Biochemist: The target is a Rieske (2Fe-2S) iron-sulfur domain protein from Methanosarcinales.

Its sequence is: MDIKGVQVISAGSWVYVMDEKDLKEESPVSVSVNRTSIMLVKKSGKIYAVSNKCAHMECPLSRGTLDGYTIKCPCHDWIFDIRTGEFLVAKEIKIPVFRCMVSNQKIMIDMEGVKL

The starting minibinder is: GERERRELAQLVFVWFLRRVAAQRGQTTPSLAETRRLVRVFDAFMRSLSSRTVDRLLRAYQQGDSAYMQQMLRRFEEALRQ

Modelled complex:
């Protein structure tokens, strides 16, 4: 479904955020959806969406360092798994993970996916 | 260095967080609770002299349970305020 033509169609909470071609492999970016900052990462052709706010001091994770499937916060070096949102040192600490998909070359995020 | 100090502070925070959670009968803090604990922890650490911070970090490294429990009590007081 082409989201550009879906100004009246809402499949619950899916929101267009950017074109897939503009998200480069292993180059984290931030997008804002309903005032929520979300980090997008393309890794091996799959797109991951997690909260861009570090669980520590809310520093932007997209400015951090991606290594494999982990993102290191630039401020105090907290490291999160982008697939699960888990803090590597203590897995009970998690940042929100969002479902995403590509529809007609557009990246869509489900804002009702994960609440944390 | 500074990286090692950040890593130790991270471990001290997790040590405190888990004991506070256990006292509350919790195993999984909400993100909001985690961020509140982090903010109180950051303020707590900033309230300490540099020598006290160094002692706390070394106490964690050396497994000095008595000192860690003493500092936990002070952190818990800060949480209640």
């Amino acid at each position: 479904m082409d989201i550009k033509g879906v100004q009246v169609i809402s499949a619950g909470s899916w929101v267009y955020v950017m074109d897939e071609k503009d998200l480069k492999e292993e180059s984290p970016v931030s997008v804002s959806v309903n005032r929520t900052s979300i980090m997008l990462v393309k890794k091996s052709g799959k797109i991951y969406a997690v909260s861009n706010k570090c669980a520590h001091m809310e520093c932007p994770l997209s400015r951090g360092t991606l290594d494999g499937y982990t993102i290191k916060c630039p401020c105090h070096d907290w490291i999160f798994d982008i697939r699960t949102g888990e803090f590597l040192v203590a897995k009970e600490i998690k940042i929100p993970v969002f479902r995403c998909m590509v529809s007609n070359q557009k990246i869509m995020i489900d804002m009702e996916g994960v609440k944390l | 260095g500074e990286r090692e100090r950040r890593e130790l502070a991270q471990l001290v925070f997790v040590w405190f967080l888990r004991r506070v959670a256990a006292q509350r009968g919790q195993t999984t803090p909400s993100l909001a609770e985690t961020r509140r604990l982090v903010r109180v922890f950051d303020a707590f650490m900033r309230s300490l002299s540099s020598r006290t911070v160094d002692r706390l970090l070394r106490a964690y490294q050396q497994g000095d349970s008595a000192y860690m429990q003493q500092m936990l009590r002070r952190f818990e007081e800060a949480l209640r305020q």

Structural biologist: Every complex here is a computed model, and every binding outcome is predicted rather than measured.

Biochemist: The first step is R35A, in the binder's helix 2. What happens to predicted affinity?

Structural biologist: It falls, so the starting design remains the current lead. Binder R35 lies against target E58, forms a salt bridge with it and hydrogen-bonds to the backbone of target K53. Alanine keeps none of this, and binder L31 also loses contact with target A55. The arginine's reach and charge probably anchor this part of the helix.

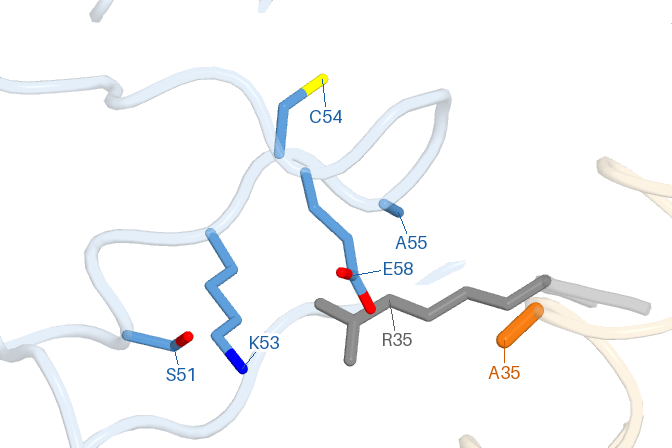
R35A near target K53, A55 and E58, with the old side chain gray, the new one orange and target residues blue. Only one of the repeated predictions is pictured each time, with dashes for its possible hydrogen bonds; some don't hold up in repeat predictions, and the text doesn't count them.

Biochemist: Does combining L17M, R24M and V38S make a tighter or a looser binder?

Structural biologist: Much tighter, by prediction, and this becomes the current lead. In helix 1, M17 keeps leucine's contact with target I93 and adds E92, perhaps because methionine is longer and more flexible. In helix 2, S38 meets target H56 as valine did, and binder R39 now rests on target M57. Binder position 24 has no lasting contact before or after. No single edit can take the credit.

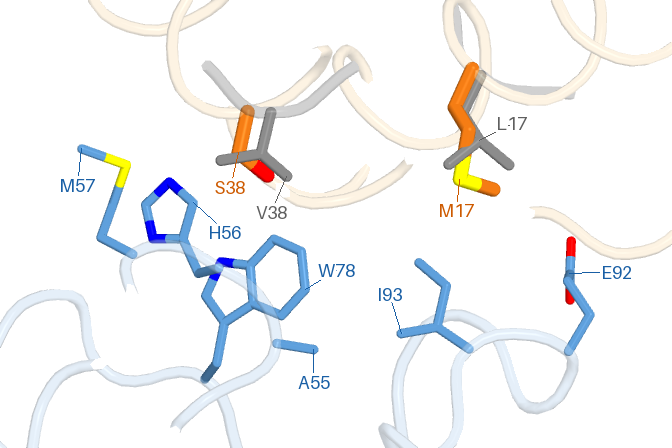
V38S and L17M, with target H56, M57, E92 and I93.

Biochemist: How does a variant with M17H, T34W and R35N rank against the current lead?

Structural biologist: Far below it in predicted binding. The variant cannot be placed reliably on the target, so its contacts are unknown. In the lead, M17 and T34 share target I93, T34 also meets target W78, and R35 holds target E58 and the K53 and C54 backbone. Crowding by tryptophan or loss of the salt bridge could each contribute.

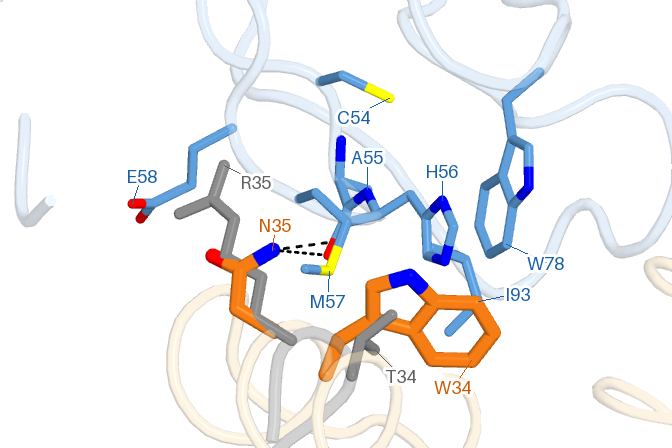
R35N and T34W, with target C54, E58, W78 and I93.

Biochemist: How would P29M change engagement with the target?

Structural biologist: Predicted engagement is about unchanged, and the edit is not kept. P29, in the loop after helix 1, only grazes target E92 and I93, and methionine finds no stable partner. Binder Q10 gains a hydrogen bond to the target H76 backbone and binder T28 meets target E92, without evident benefit.

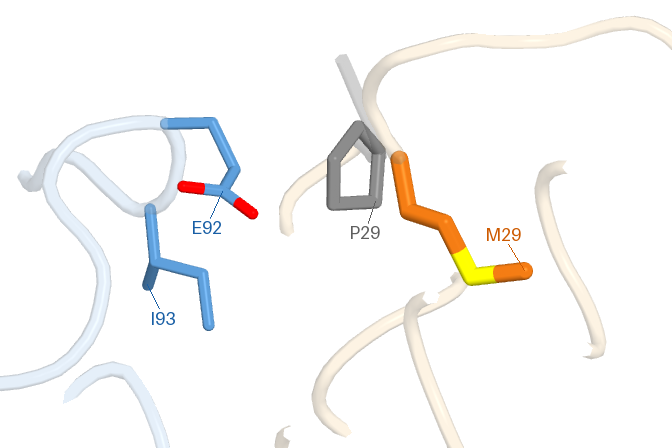
P29M beside target E92 and I93.

Biochemist: What does T34V do to affinity?

Structural biologist: Predicted affinity rises, and V34 joins the current lead. Both side chains sit against target W78 and I93 from helix 2. Valine has nearly threonine's shape, with a methyl replacing the hydroxyl, which probably suits these nonpolar neighbors better. Binder Q10 also gains the hydrogen bond to the target H76 backbone, though that bond came with no improvement in the previous step.

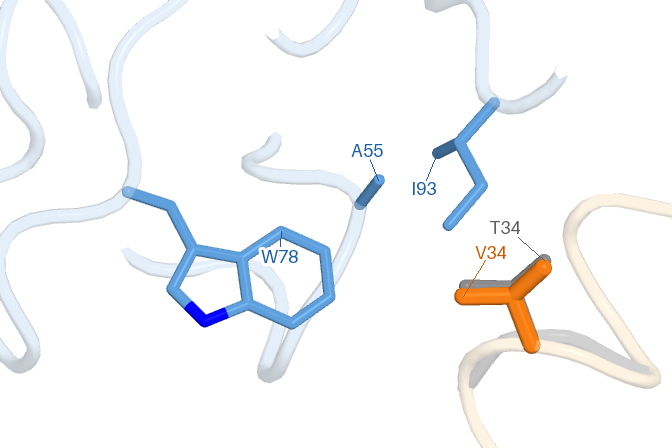
T34V among target A55, W78 and I93.

Biochemist: With E2R, E7Y and A66G together, is binding tighter or looser?

Structural biologist: Neither; predicted affinity roughly matches the current lead, which stays. Y7 in helix 1 reaches target V89, where glutamate had no regular partner, and binder Q10 picks up target F87 and V89. Binder positions 2 and 66 stay off the interface. Extra contact does not necessarily improve a design.

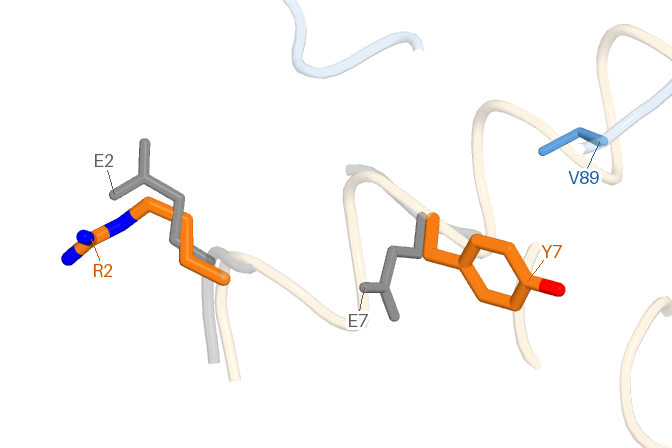
E7Y and E2R, with target V89.

Biochemist: Where does S38N rank?

Structural biologist: Below the current lead in predicted binding, so serine stays. Asparagine keeps the contact with target H56, hydrogen-bonds to the target A55 backbone and reaches target W78, but binder V34 loses its own contact with that tryptophan. My inference is that the larger polar side chain disturbs a more valuable nonpolar fit.

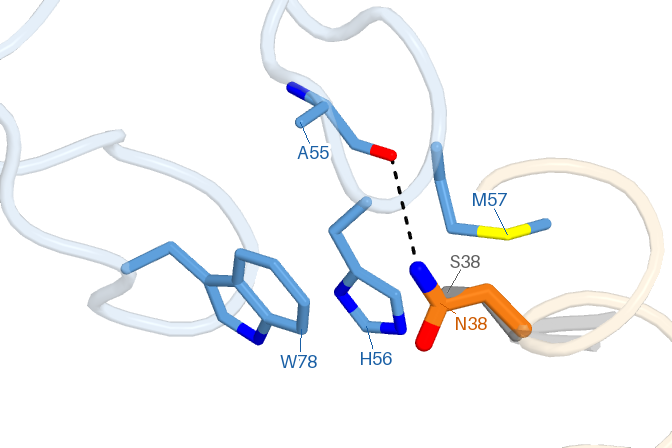
S38N with target A55, H56, M57 and W78.

Biochemist: How would R3S, L57F and A66G affect engagement?

Structural biologist: They leave modelled engagement much the same and are not carried forward. These positions, in binder helices 1, 3 and 4, make no persistent target contact with either side chain. Binder R6 settles against target D77, and binder Q10 against target F87, to no apparent advantage.

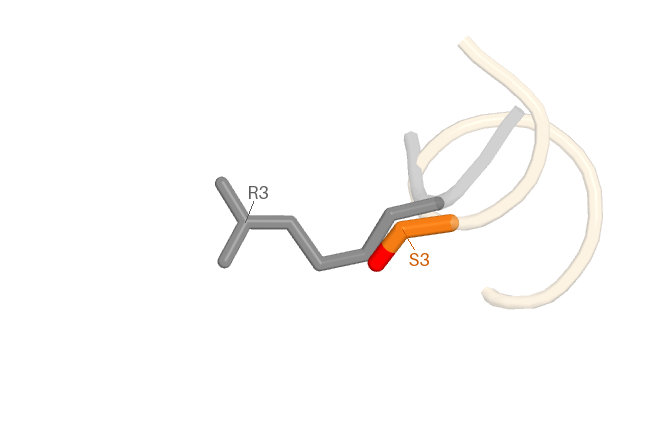
R3S, with no target residue near enough to draw.

Biochemist: Describe the change in affinity with R6N.

Structural biologist: Predicted affinity holds steady, and the current lead keeps R6. Its salt bridge from helix 1 to target D77 becomes a hydrogen bond from asparagine, while binder Q10 adds contact with target F87. A neutral polar partner for that aspartate seems sufficient.

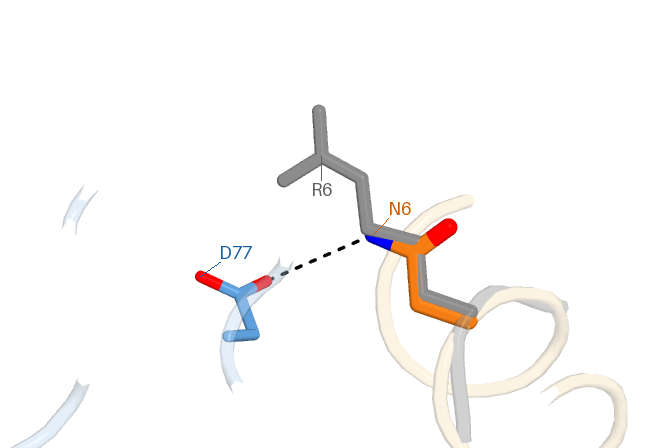
R6N beside target D77.

Biochemist: Is a variant carrying F13W, R18E and L31F tighter or looser?

Structural biologist: It is predicted to be far looser and is dropped. No dependable bound arrangement emerges. In the current lead, F13 rests on target W78, R18 pairs with target E92, and L31 meets target A55. Reversing the charge could repel that glutamate, and the larger rings may not fit, but this step cannot separate those effects.

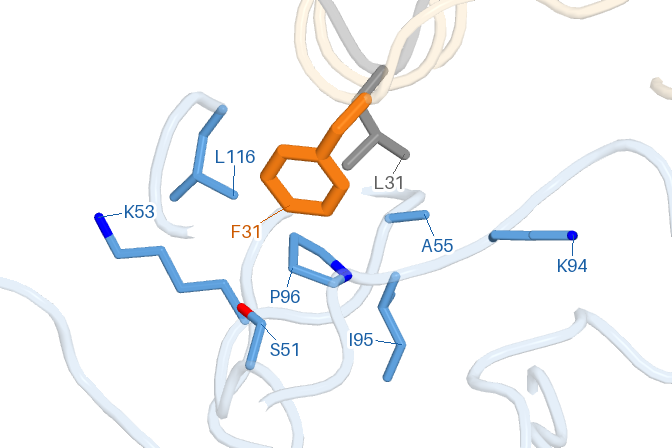
L31F with target K53, A55, P96 and L116.

Biochemist: How does E2R rank by itself?

Structural biologist: Level with the current lead in the predictions, so it is not adopted. Neither glutamate nor arginine engages the target from the start of helix 1, which probably explains why this charge reversal matters so little.

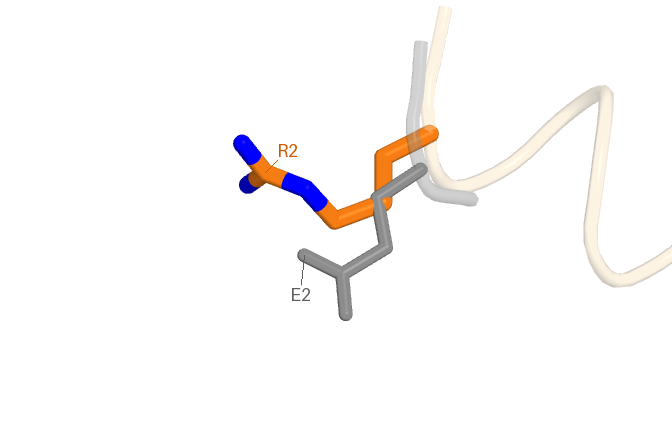
E2R, with no target residue within drawing range.

Biochemist: What would Q10D, L11D and F13L do to engagement?

Structural biologist: They weaken predicted engagement, and the current lead stands. Binder Q10 hydrogen-bonds to the backbone of target H76 and D77. D10 gives that up, though it stays against target W78 and hydrogen-bonds to it. Binder L13 still meets that ring, and D11, like leucine, only brushes target V89. Binder D42 also loses its hydrogen bond to target H56. The lost bonds may matter, as may new negative charge near target D77.

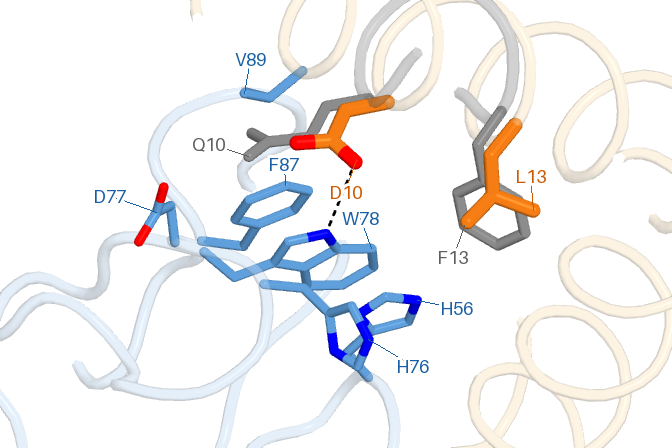
Q10D and F13L, with target H56, H76, D77 and W78.

Biochemist: How does affinity respond to Q10N, T28N and R35Q?

Structural biologist: Predicted affinity falls, so none is kept. Binder N10 hydrogen-bonds to target W78 and the H76 backbone but misses the D77 backbone. In the loop, N28 only skims target E92, where threonine sat closely. Binder Q35 trades the salt bridge with target E58 for a hydrogen bond and releases target K53, C54 and A55. Binder R6 gains packing against target H76 and D77, while binder D42 leaves target M57. Shorter side chains at 10 and 35 plausibly reach the target backbone less well.

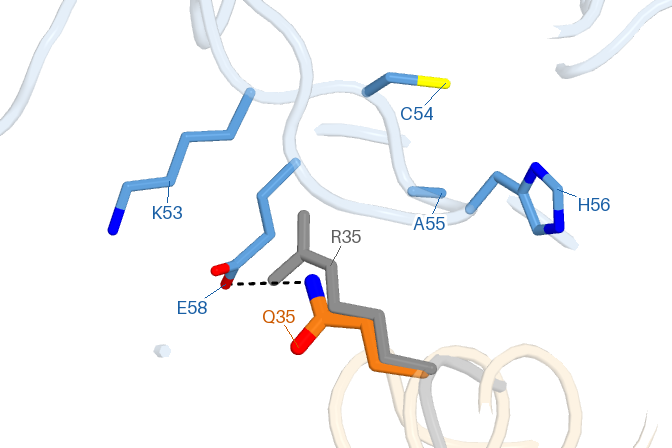
R35Q with target K53, C54, A55 and E58.

Biochemist: Is R3S alone tighter or looser than the current lead?

Structural biologist: Neither; computed affinity is about the same, and R3 stays. Neither side chain holds on to the target, in keeping with the neutral result when this edit came with L57F and A66G.

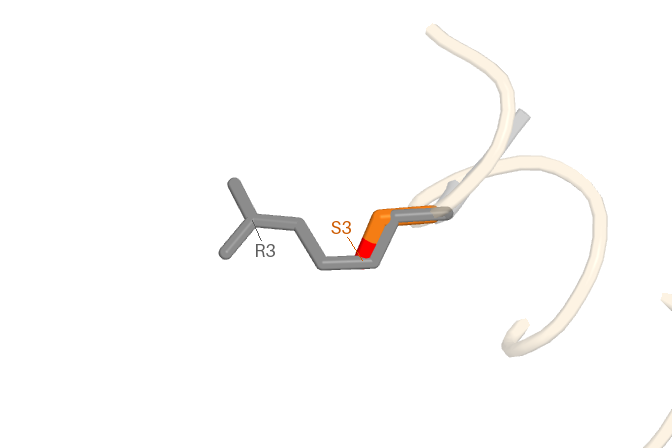
R3S, with no target residue close enough to show.

Biochemist: Where would you rank Q10N, R18Q and V34K together?

Structural biologist: Far below the current lead in predicted binding, so they are discarded. The model gives no trustworthy placement, leaving only the old contacts to reason from. V34K would put a charge against target W78 and I93, R18Q removes the charge that pairs with target E92, and Q10N shortens a side chain that bonds to the target backbone. Any of these might contribute.

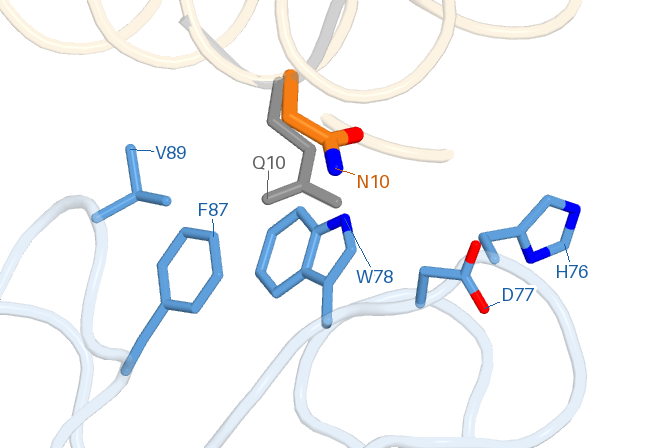
Q10N laid onto the earlier design's pose, with target H76, D77 and W78.

Biochemist: How would S50P change engagement?

Structural biologist: Predicted engagement stays about where it is, and so does the current lead. This position in binder helix 3 has no regular target contact as serine or proline. Proline often disrupts helices, but no cost to modelled binding appears here.

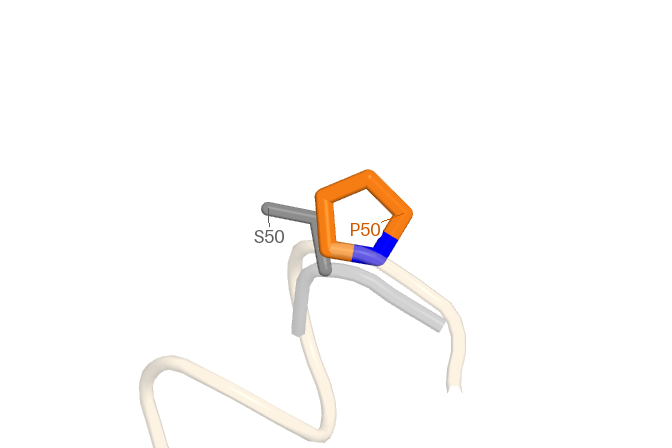
S50P, with no target residue near enough to appear.

Biochemist: What change in affinity follows R6Q, F13W and V14I?

Structural biologist: Predicted affinity falls steeply, and these helix 1 edits are left behind. Binder Q6 loses the salt bridge and only grazes target C75, H76 and D77. Binder W13 adds target I93 to W78, and binder I14 adds target F87 and V89 to A90. Meanwhile binder V34 loses target W78, as it did with S38N. The added bulk may disturb the fit around that tryptophan, though no edit is isolated.

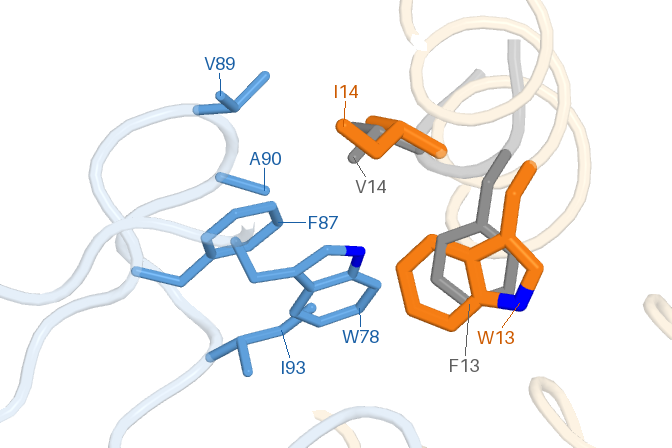
V14I and F13W, with target W78, F87, V89, A90 and I93.

Biochemist: Does R58A make the binder tighter or looser?

Structural biologist: Neither; expected affinity is close to that of the current lead, which is retained. This helix 3 position has no settled target partner either way. Binder D42 loses its hydrogen bond to target H56, suggesting that this bond alone is dispensable.

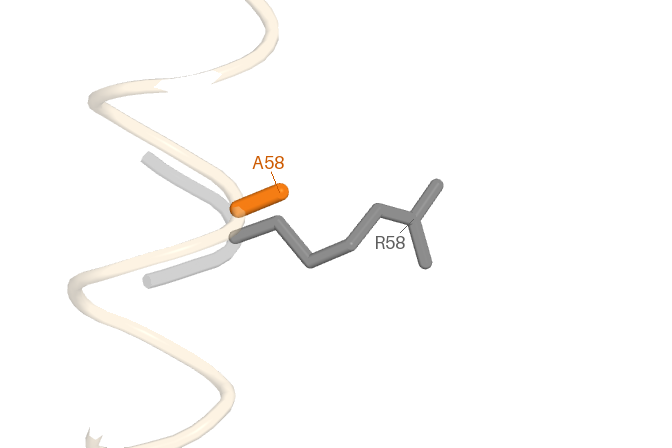
R58A, with no target residue close enough to draw.

Biochemist: How does L31F alone rank against the current lead?

Structural biologist: Far below it in predicted binding, so leucine stays. Phenylalanine keeps the contact with target A55 and adds P96. But binder R35, one turn along helix 2, loses its hydrogen bonds to the target K53 and C54 backbone and its contact with A55. The ring probably displaces the arginine. This edit could by itself account for the earlier drop with F13W and R18E, so that step says little about them.

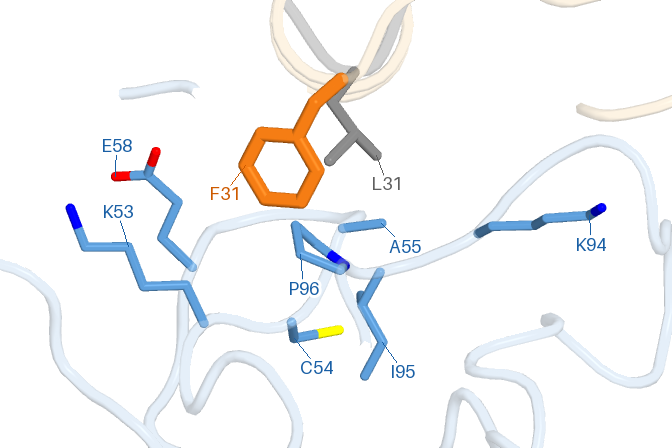
L31F with target K53, C54, A55, E58 and P96.

Biochemist: Which design is best overall?

Structural biologist: The one carrying L17M, R24M, T34V and V38S. It is predicted to bind far better than the starting design, and its interface is modelled with confidence.

Its sequence is: GERERRELAQLVFVWFMRRVAAQMGQTTPSLAEVRRLSRVFDAFMRSLSSRTVDRLLRAYQQGDSAYMQQMLRRFEEALRQ

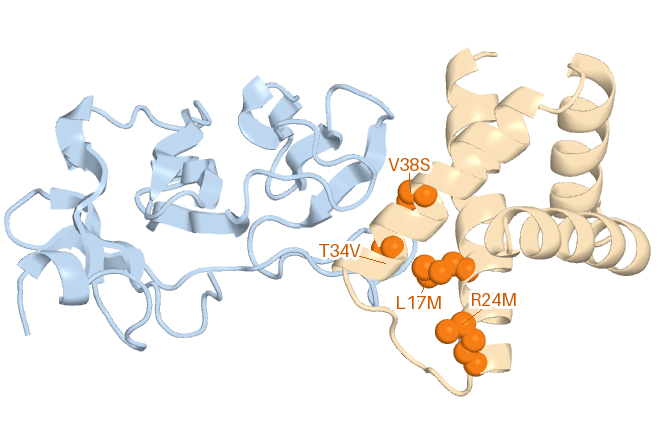
The final complex, with the target pale blue, the binder pale orange and side chains that differ from the start as orange spheres.

Biochemist: What does this target want from a binder?

Structural biologist: The predictions favor a close nonpolar fit around target W78, A90 and I93, supplied by binder F13, V14, M17 and V34. The clearest preference is for valine over threonine at 34. Binder M17 and the small S38, which faces target H56, belong to a large predicted gain, but arrive together with M24.

Around that patch, the predictions favor long polar side chains that reach the target backbone. Binder R35 bonds to target K53 and C54 while pairing with E58, and leucine at binder 31 appears to leave it room. Binder Q10 bonds to target H76 and D77, and binder R18 pairs with target E92, though both are varied only alongside other edits. Binder T28 also meets target E92, binder R39 and D42 cover target M57, and binder position 6 accepts arginine or asparagine opposite target D77.

The predictions argue against shortening R35, or placing phenylalanine at 31 or asparagine at 38. Combined edits also cast doubt on tryptophan at 13, shorter residues at 10, and bulk or charge at 34. Edits confined to positions off the interface change little, and new contacts are disfavored when they cost binder R35 its backbone bonds or binder V34 its place against target W78.